Biochemist: The target is the cellobiose-specific IIA component of a bacterial sugar-uptake phosphotransferase system, and the binder is a nanobody, numbered sequentially along its chain.

Target: MEEENYTVAFQLITSAGTARSSALMAIEAAREFDFVGAENNMKEASEAICEAHRIQTEMLQQEAAGKPIVLNIILVHAQDHLTMAIETTKNAEEFIHIYKMLKKVTDKLGIENIVED

Starting binder: QVKLEESGGGSVQTGGSLRLTCAASGRSVSYRPRGWFRQAPGKEREFVSGISPFGRITGYADSVKGRFTISRDNAKNTVDLQMNSLKPEDTAIYYCAASDSYTEIRDPSEVDYWGQGTQVTVSS

Computed backbone of the complex, before any changes:
């Protein structure tokens, strides 16, 4: 009951954290024109978000079956992490698109290594 | 913007097989969960199958488990539904679905983009 709710919340936080970390790594890879690395990180990010939503679905089914979930601050916090991971992953998609366009422009102009650390 | 087009529908006898393909255009669905729904005459559109952005998670309605297989090819931007051991109750218009979020698709309210639908008819 209470122990199960904390376990679910930590699982949500873990999946969301994996997603957000992978999304940020996808941006870093794309910044260096490593689009294979960016794609691999987006794979991890998007799949981790799907896993987090699967966990939420299990909670909803328990509540619908008459086993209401006791709302606690850790569970509320887990939802914040998930929202941040979703938005970070959406932003990572846009950054990858931008860096792909930049790579095309720099290739046509013969310019290399315009990204500074 | 996003366009989904189904193909592969048609008529088959009970016990037969069909393979549906959904082709998508638009980058907004490249990293999105996809799914298949169906609607029989006089009934509501119901979930058939769903797949996560890279295929690690798949889901099936109880009525099709073990008979249908969903898969995707992100390089071609396609999603397939292999339908085996077809029954007359599988007769419906089948719709390809995609979401703008990363949430798996289980309910029609979670779908942001629908295909036009393709008819599947299973005769006795």

Where is the site?

Structural biologist: On a glutamate-rich helical surface. Every structure, and every gain, loss or tie, is computed rather than measured.

Biochemist: Binder Phe54 rests on target Glu39, Lys43 and Glu47, and Asp100 grazes Lys90. Tyr102 hydrogen-bonds to target Thr89 and Glu93, and Thr103 to His53. True or false: F54L, D100L, Y102F and T103G together would cost binding.

Structural biologist: True, predicted binding falls sharply. No reliable pose emerges, so the cause is unclear.

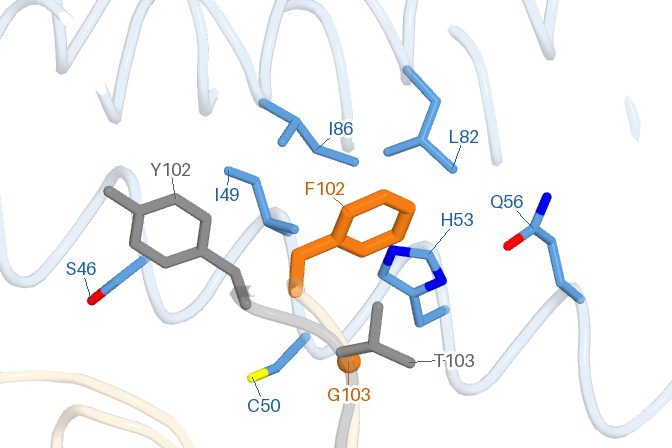
Y102F and T103G overlaid near target Ile49 and His53, with old side chains gray, new ones orange and target residues blue. These views use one predicted model apiece and draw its polar contacts as dashes; the text follows the consensus of the predictions, so the two can differ.

Biochemist: Binder Pro53 contacts target Ser46 and Cys50, while Tyr102 lies against Ile49, Ile86 and Lys90. Does P53S with Y102K reduce affinity?

Structural biologist: Yes, greatly in the prediction, leaving no trustworthy pose. Losing proline's rigidity or the aromatic ring could be responsible.

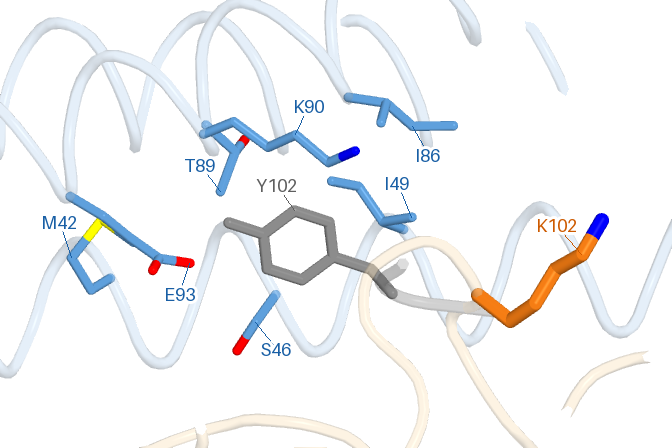
Y102K overlaid near target Ile49, Lys90 and Glu93.

Biochemist: Consider P33K, where the binder has no steady contact, with P53S again. Does that raise, lower or preserve binding?

Structural biologist: It lowers predicted binding steeply, with placement uncertain. Removing both prolines may loosen the loops.

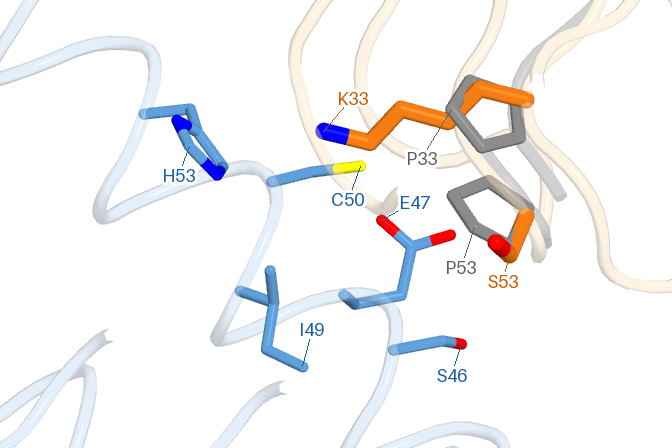
P53S and P33K overlaid near target Ser46 and Cys50.

Biochemist: Binder Ser52 hydrogen-bonds to target Glu47, and Thr103 to His53. Evaluate S52L with T103Y: better, worse or equivalent?

Structural biologist: Equivalent in the prediction, so neither is kept. The pose shifts, with Leu52 against target Cys50 and Tyr103 against Ile49, His53 and Ile86. New packing may offset the lost hydrogen bonds.

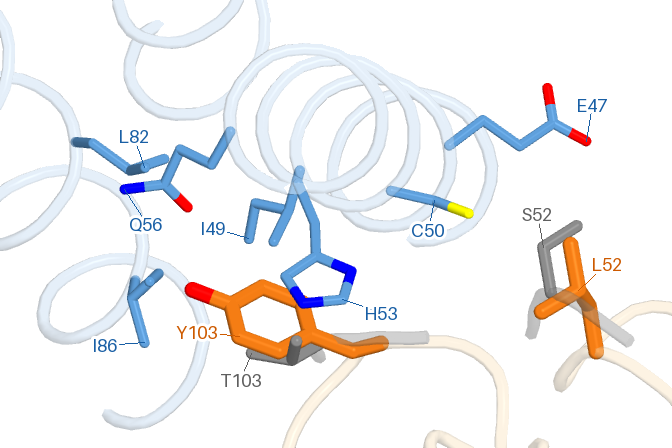
T103Y and S52L near target Ile49, Cys50 and His53.

Biochemist: Binder Arg32 forms a salt bridge with target Glu93, and Ile57 touches Cys50 and Glu51. Pro33 and Asp100 make little contact. Should I worry about R32N, P33T, I57L and D100F?

Structural biologist: Yes, binding is predicted to worsen. The lost salt bridge is a suspect, though there is no dependable pose to check.

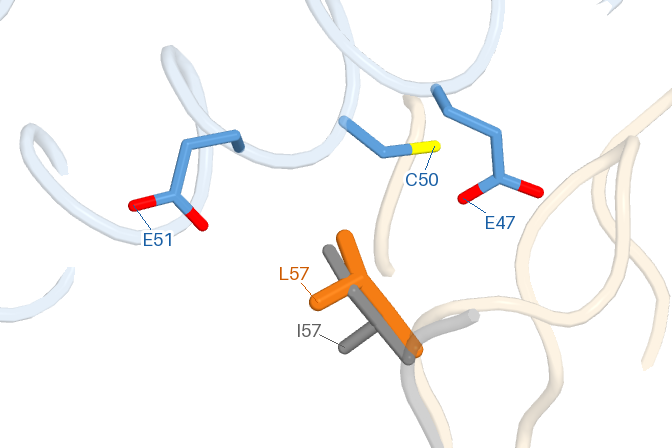
I57L overlaid near target Glu47, Cys50 and Glu51.

Biochemist: Binder Arg27 pairs with target Glu94, Phe54 rests on Glu39 and Glu47, Tyr102 bonds to Glu93, and Thr103 to His53. Does the R27Y, F54D, Y102L, T103I variant outperform the running best?

Structural biologist: No, it is predicted to underperform badly, with no credible pose. Aspartate among target glutamates may be repelled, though any of these substitutions could contribute.

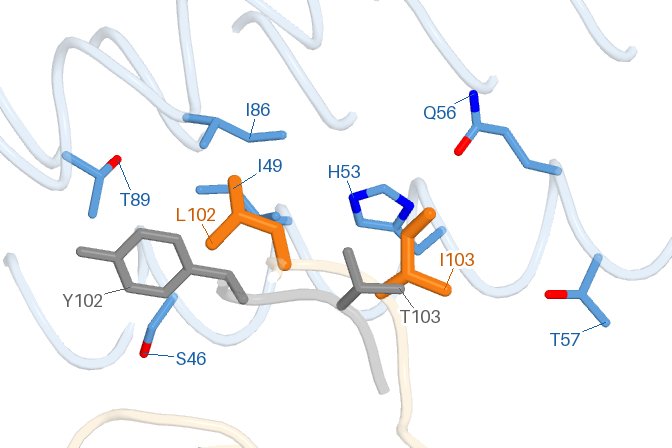
Y102L and T103I overlaid near target Ile49, His53 and Ile86.

Biochemist: Binder Ser52 and Phe54 both contact target Glu47. True or false: S52A with F54L would cost binding.

Structural biologist: False, predicted binding improves, making this the running best. Ala52 sits against target Glu47 and Cys50. Leu54 keeps the backbone hydrogen bond to Glu47 and trades Glu39 for Glu44. Smaller side chains may settle better against this helix.

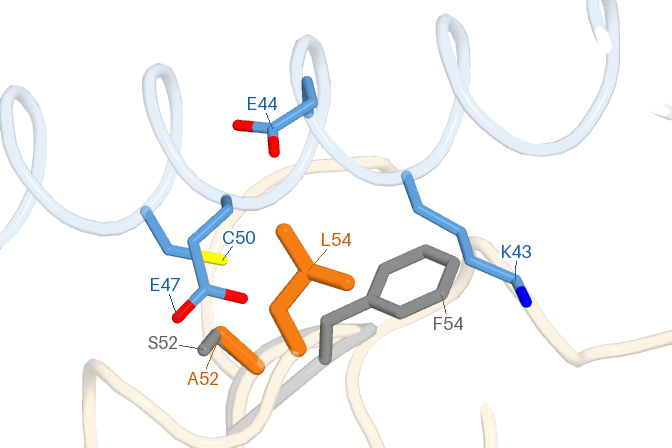
F54L and S52A near target Lys43, Glu44, Glu47 and Cys50, with the old binder overlaid.

Biochemist: From those contacts around target Glu47, does A52N with L54I reduce affinity?

Structural biologist: Yes, predicted affinity plunges, and the pose becomes uncertain. Leucine was tolerated at 52, so polarity there, or branching near the backbone at 54, seems likelier than bulk alone.

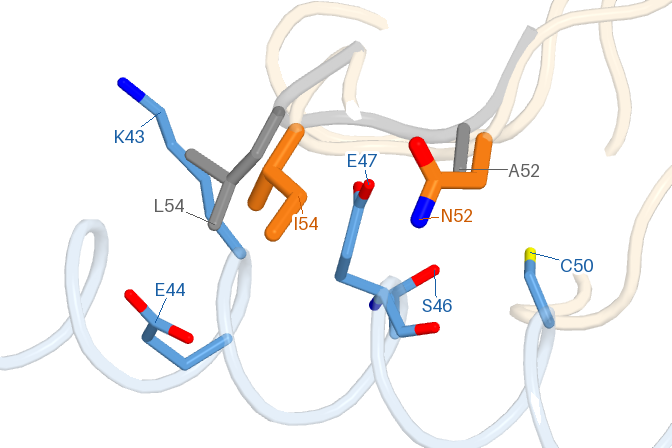
L54I and A52N overlaid near target Lys43, Glu47 and Cys50.

Biochemist: Binder Ile57 now touches target Glu47, Cys50, Glu51 and Arg54, and Tyr102 still hydrogen-bonds to Glu93. Consider I57V with Y102F: what happens to binding?

Structural biologist: It rises in the prediction, and both carry forward. Val57 gives up only target Arg54. Phe102 loses the Glu93 bond but stays against Met42, Ser46, Ile49, Thr89 and Lys90, suggesting the ring matters more than the hydroxyl.

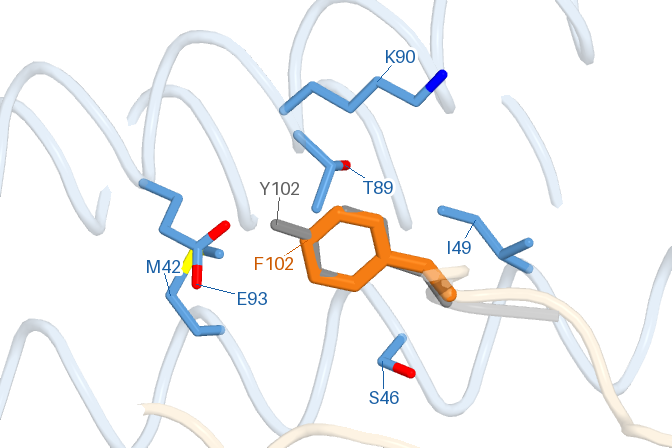
Y102F near target Met42, Lys90 and Glu93.

Biochemist: Binder Ser30 hydrogen-bonds to target Glu39, while Asp107 has no steady partner. Evaluate S30Q with D107E: better, worse or equivalent?

Structural biologist: Much worse, as modelled. Neither new residue holds a contact, the pose moves, and binder Tyr31 loses target Met42, Ser46 and Glu93, which may explain the drop.

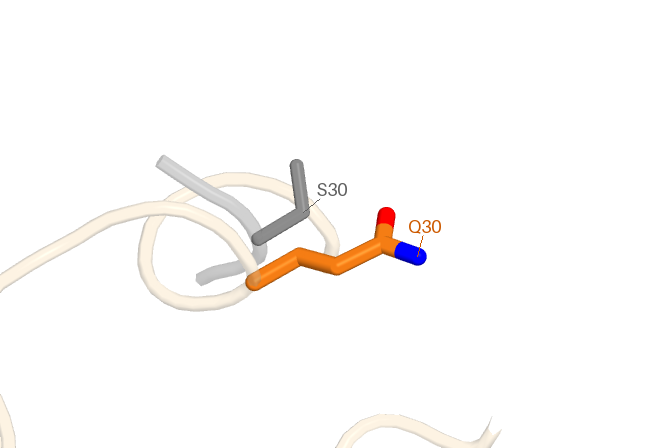
S30Q with the old binder overlaid and no target residue close enough to draw.

Biochemist: Binder Ser28 bonds to target Glu93 and Ser30 to Glu39. Arg34 has no steady contact, and Thr103 touches Ile49 and His53. I'm worried S28T, S30Q, R34M and T103G might wreck binding. Should I be?

Structural biologist: No, predicted binding strengthens, giving a new running best. Thr28, Gln30 and Gly103 only brush the target, and Met34 stays clear. Binder Glu104 gains a backbone hydrogen bond to target His53, perhaps helped by glycine's flexibility, but no substitution can be credited alone.

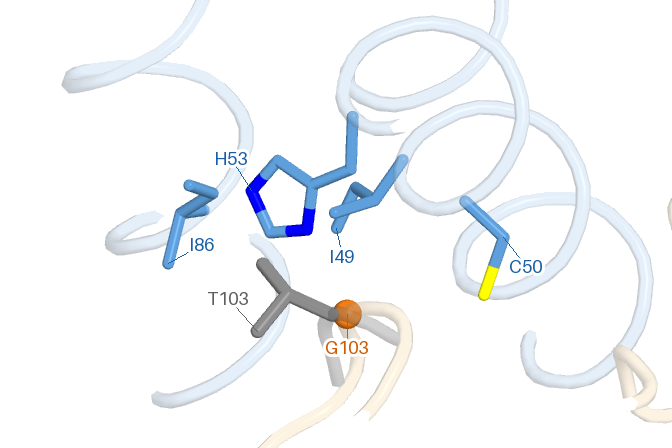
T103G near target Ile49, Cys50 and His53.

Biochemist: Binder Met34 makes no steady contact, while Leu54 lies on target Lys43, Glu44 and Glu47. Does M34R with L54V outperform the running best?

Structural biologist: No, it is predicted to fall far behind. The pose shifts, Arg34 finds no partner, and Val54 keeps only target Lys43. As with isoleucine, branching near the backbone may fit poorly.

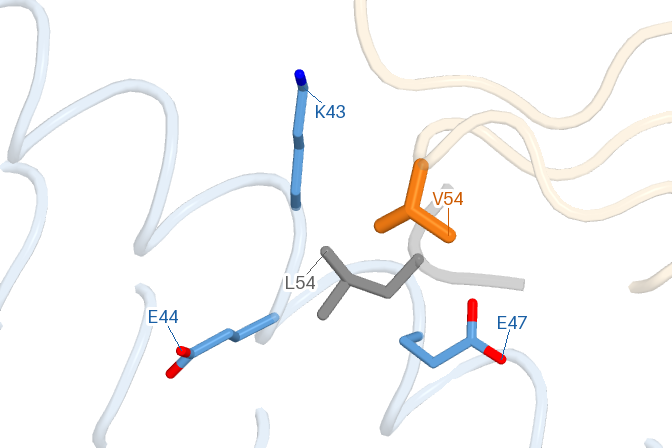
L54V near target Lys43, Glu44 and Glu47.

Biochemist: Binder Val57 contacts target Glu47, Cys50 and Glu51, and Arg106 grazes Thr57. True or false: V57L with R106G would cost binding.

Structural biologist: True, the predicted loss is large. Leu57 keeps its backbone bond but trades packing on target Glu47 and Glu51 for Arg54, and Gly106 loses touch. Leucine may fit less snugly, or glycine may slacken its loop.

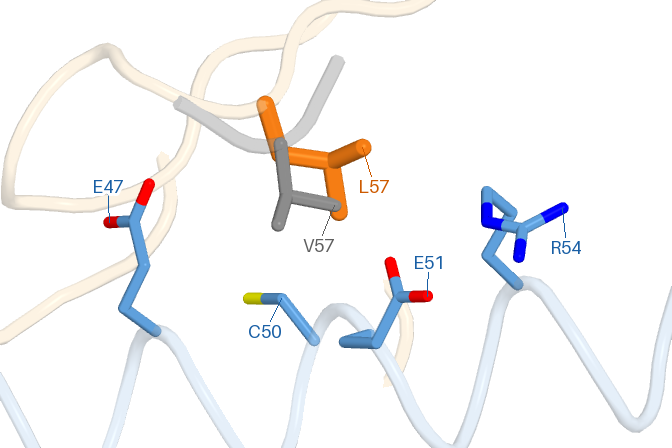
V57L near target Glu47, Cys50, Glu51 and Arg54.

Biochemist: Binder Ala52 touches target Glu47 and Cys50, while Phe102 reaches Met42, Lys90 and Glu93. Does restoring the hydroxyls with A52S and F102Y reduce affinity?

Structural biologist: Yes, predicted affinity drops. Hydrogen bonds to target Glu47 and Glu93 return, but binder Val57 loses Glu47. The new bonds may not repay the cost of shedding water.

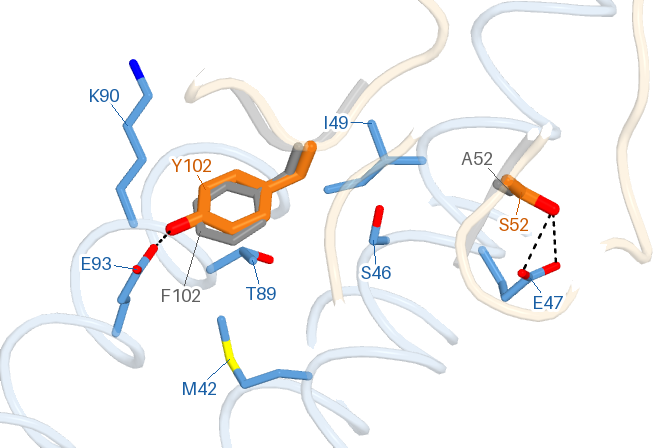
F102Y and A52S near target Glu47 and Glu93.

Biochemist: Binder Arg27 is near target Lys100, Tyr31 contacts Glu39, Met42, Lys43 and Glu93, Pro53 touches Lys43 and Ser46, and Val57 rests on Cys50. Consider R27L, Y31R, P53D and V57G: does binding rise, fall or hold?

Structural biologist: It falls heavily in the prediction, with no convincing pose. Stripping so much packing probably outweighs any relief of charge repulsion.

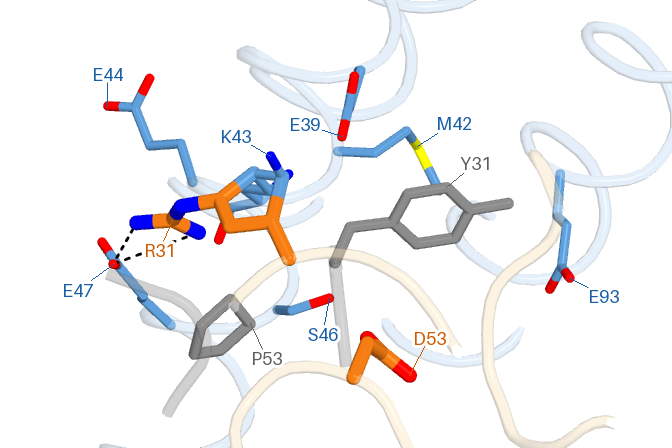
Y31R and P53D near target Glu39, Lys43 and Glu93.

Biochemist: Which design comes out best?

Structural biologist: The one carrying S28T, S30Q, R34M, S52A, F54L, I57V, Y102F and T103G. It is predicted to bind far better than the start, with a confidently modelled interface.

Final binder: QVKLEESGGGSVQTGGSLRLTCAASGRTVQYRPMGWFRQAPGKEREFVSGIAPLGRVTGYADSVKGRFTISRDNAKNTVDLQMNSLKPEDTAIYYCAASDSFGEIRDPSEVDYWGQGTQVTVSS

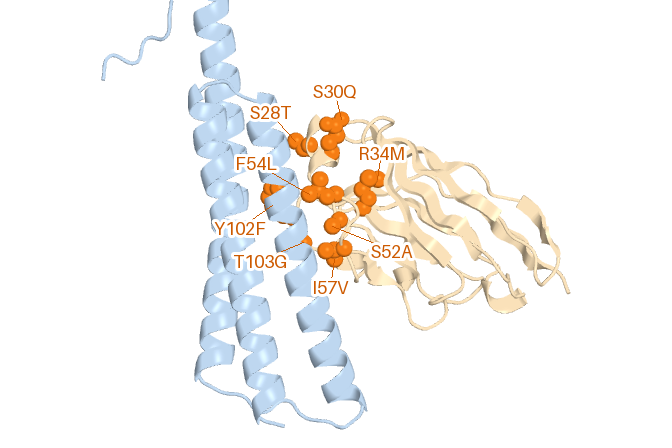
The final complex, with target pale blue, binder pale orange and changed side chains as orange spheres.

Biochemist: What does this target want?

Structural biologist: The predictions favor compact nonpolar packing around target Glu47 and Cys50, from binder Ala52, Pro53, Leu54 and Val57. They favor aromatic rings at binder 31 and 102 against target Met42 and Glu93, with phenylalanine at 102. Binder Arg32 and Arg56 supply salt bridges to target Glu93 and Glu44, while Gly103 may help Glu104 reach His53.

They discourage replacing binder Pro53, polar residues at 52, valine, isoleucine or aspartate at 54, leucine at 57, and nonaromatic residues at 102. Every substitution came with others, so these preferences remain inferences.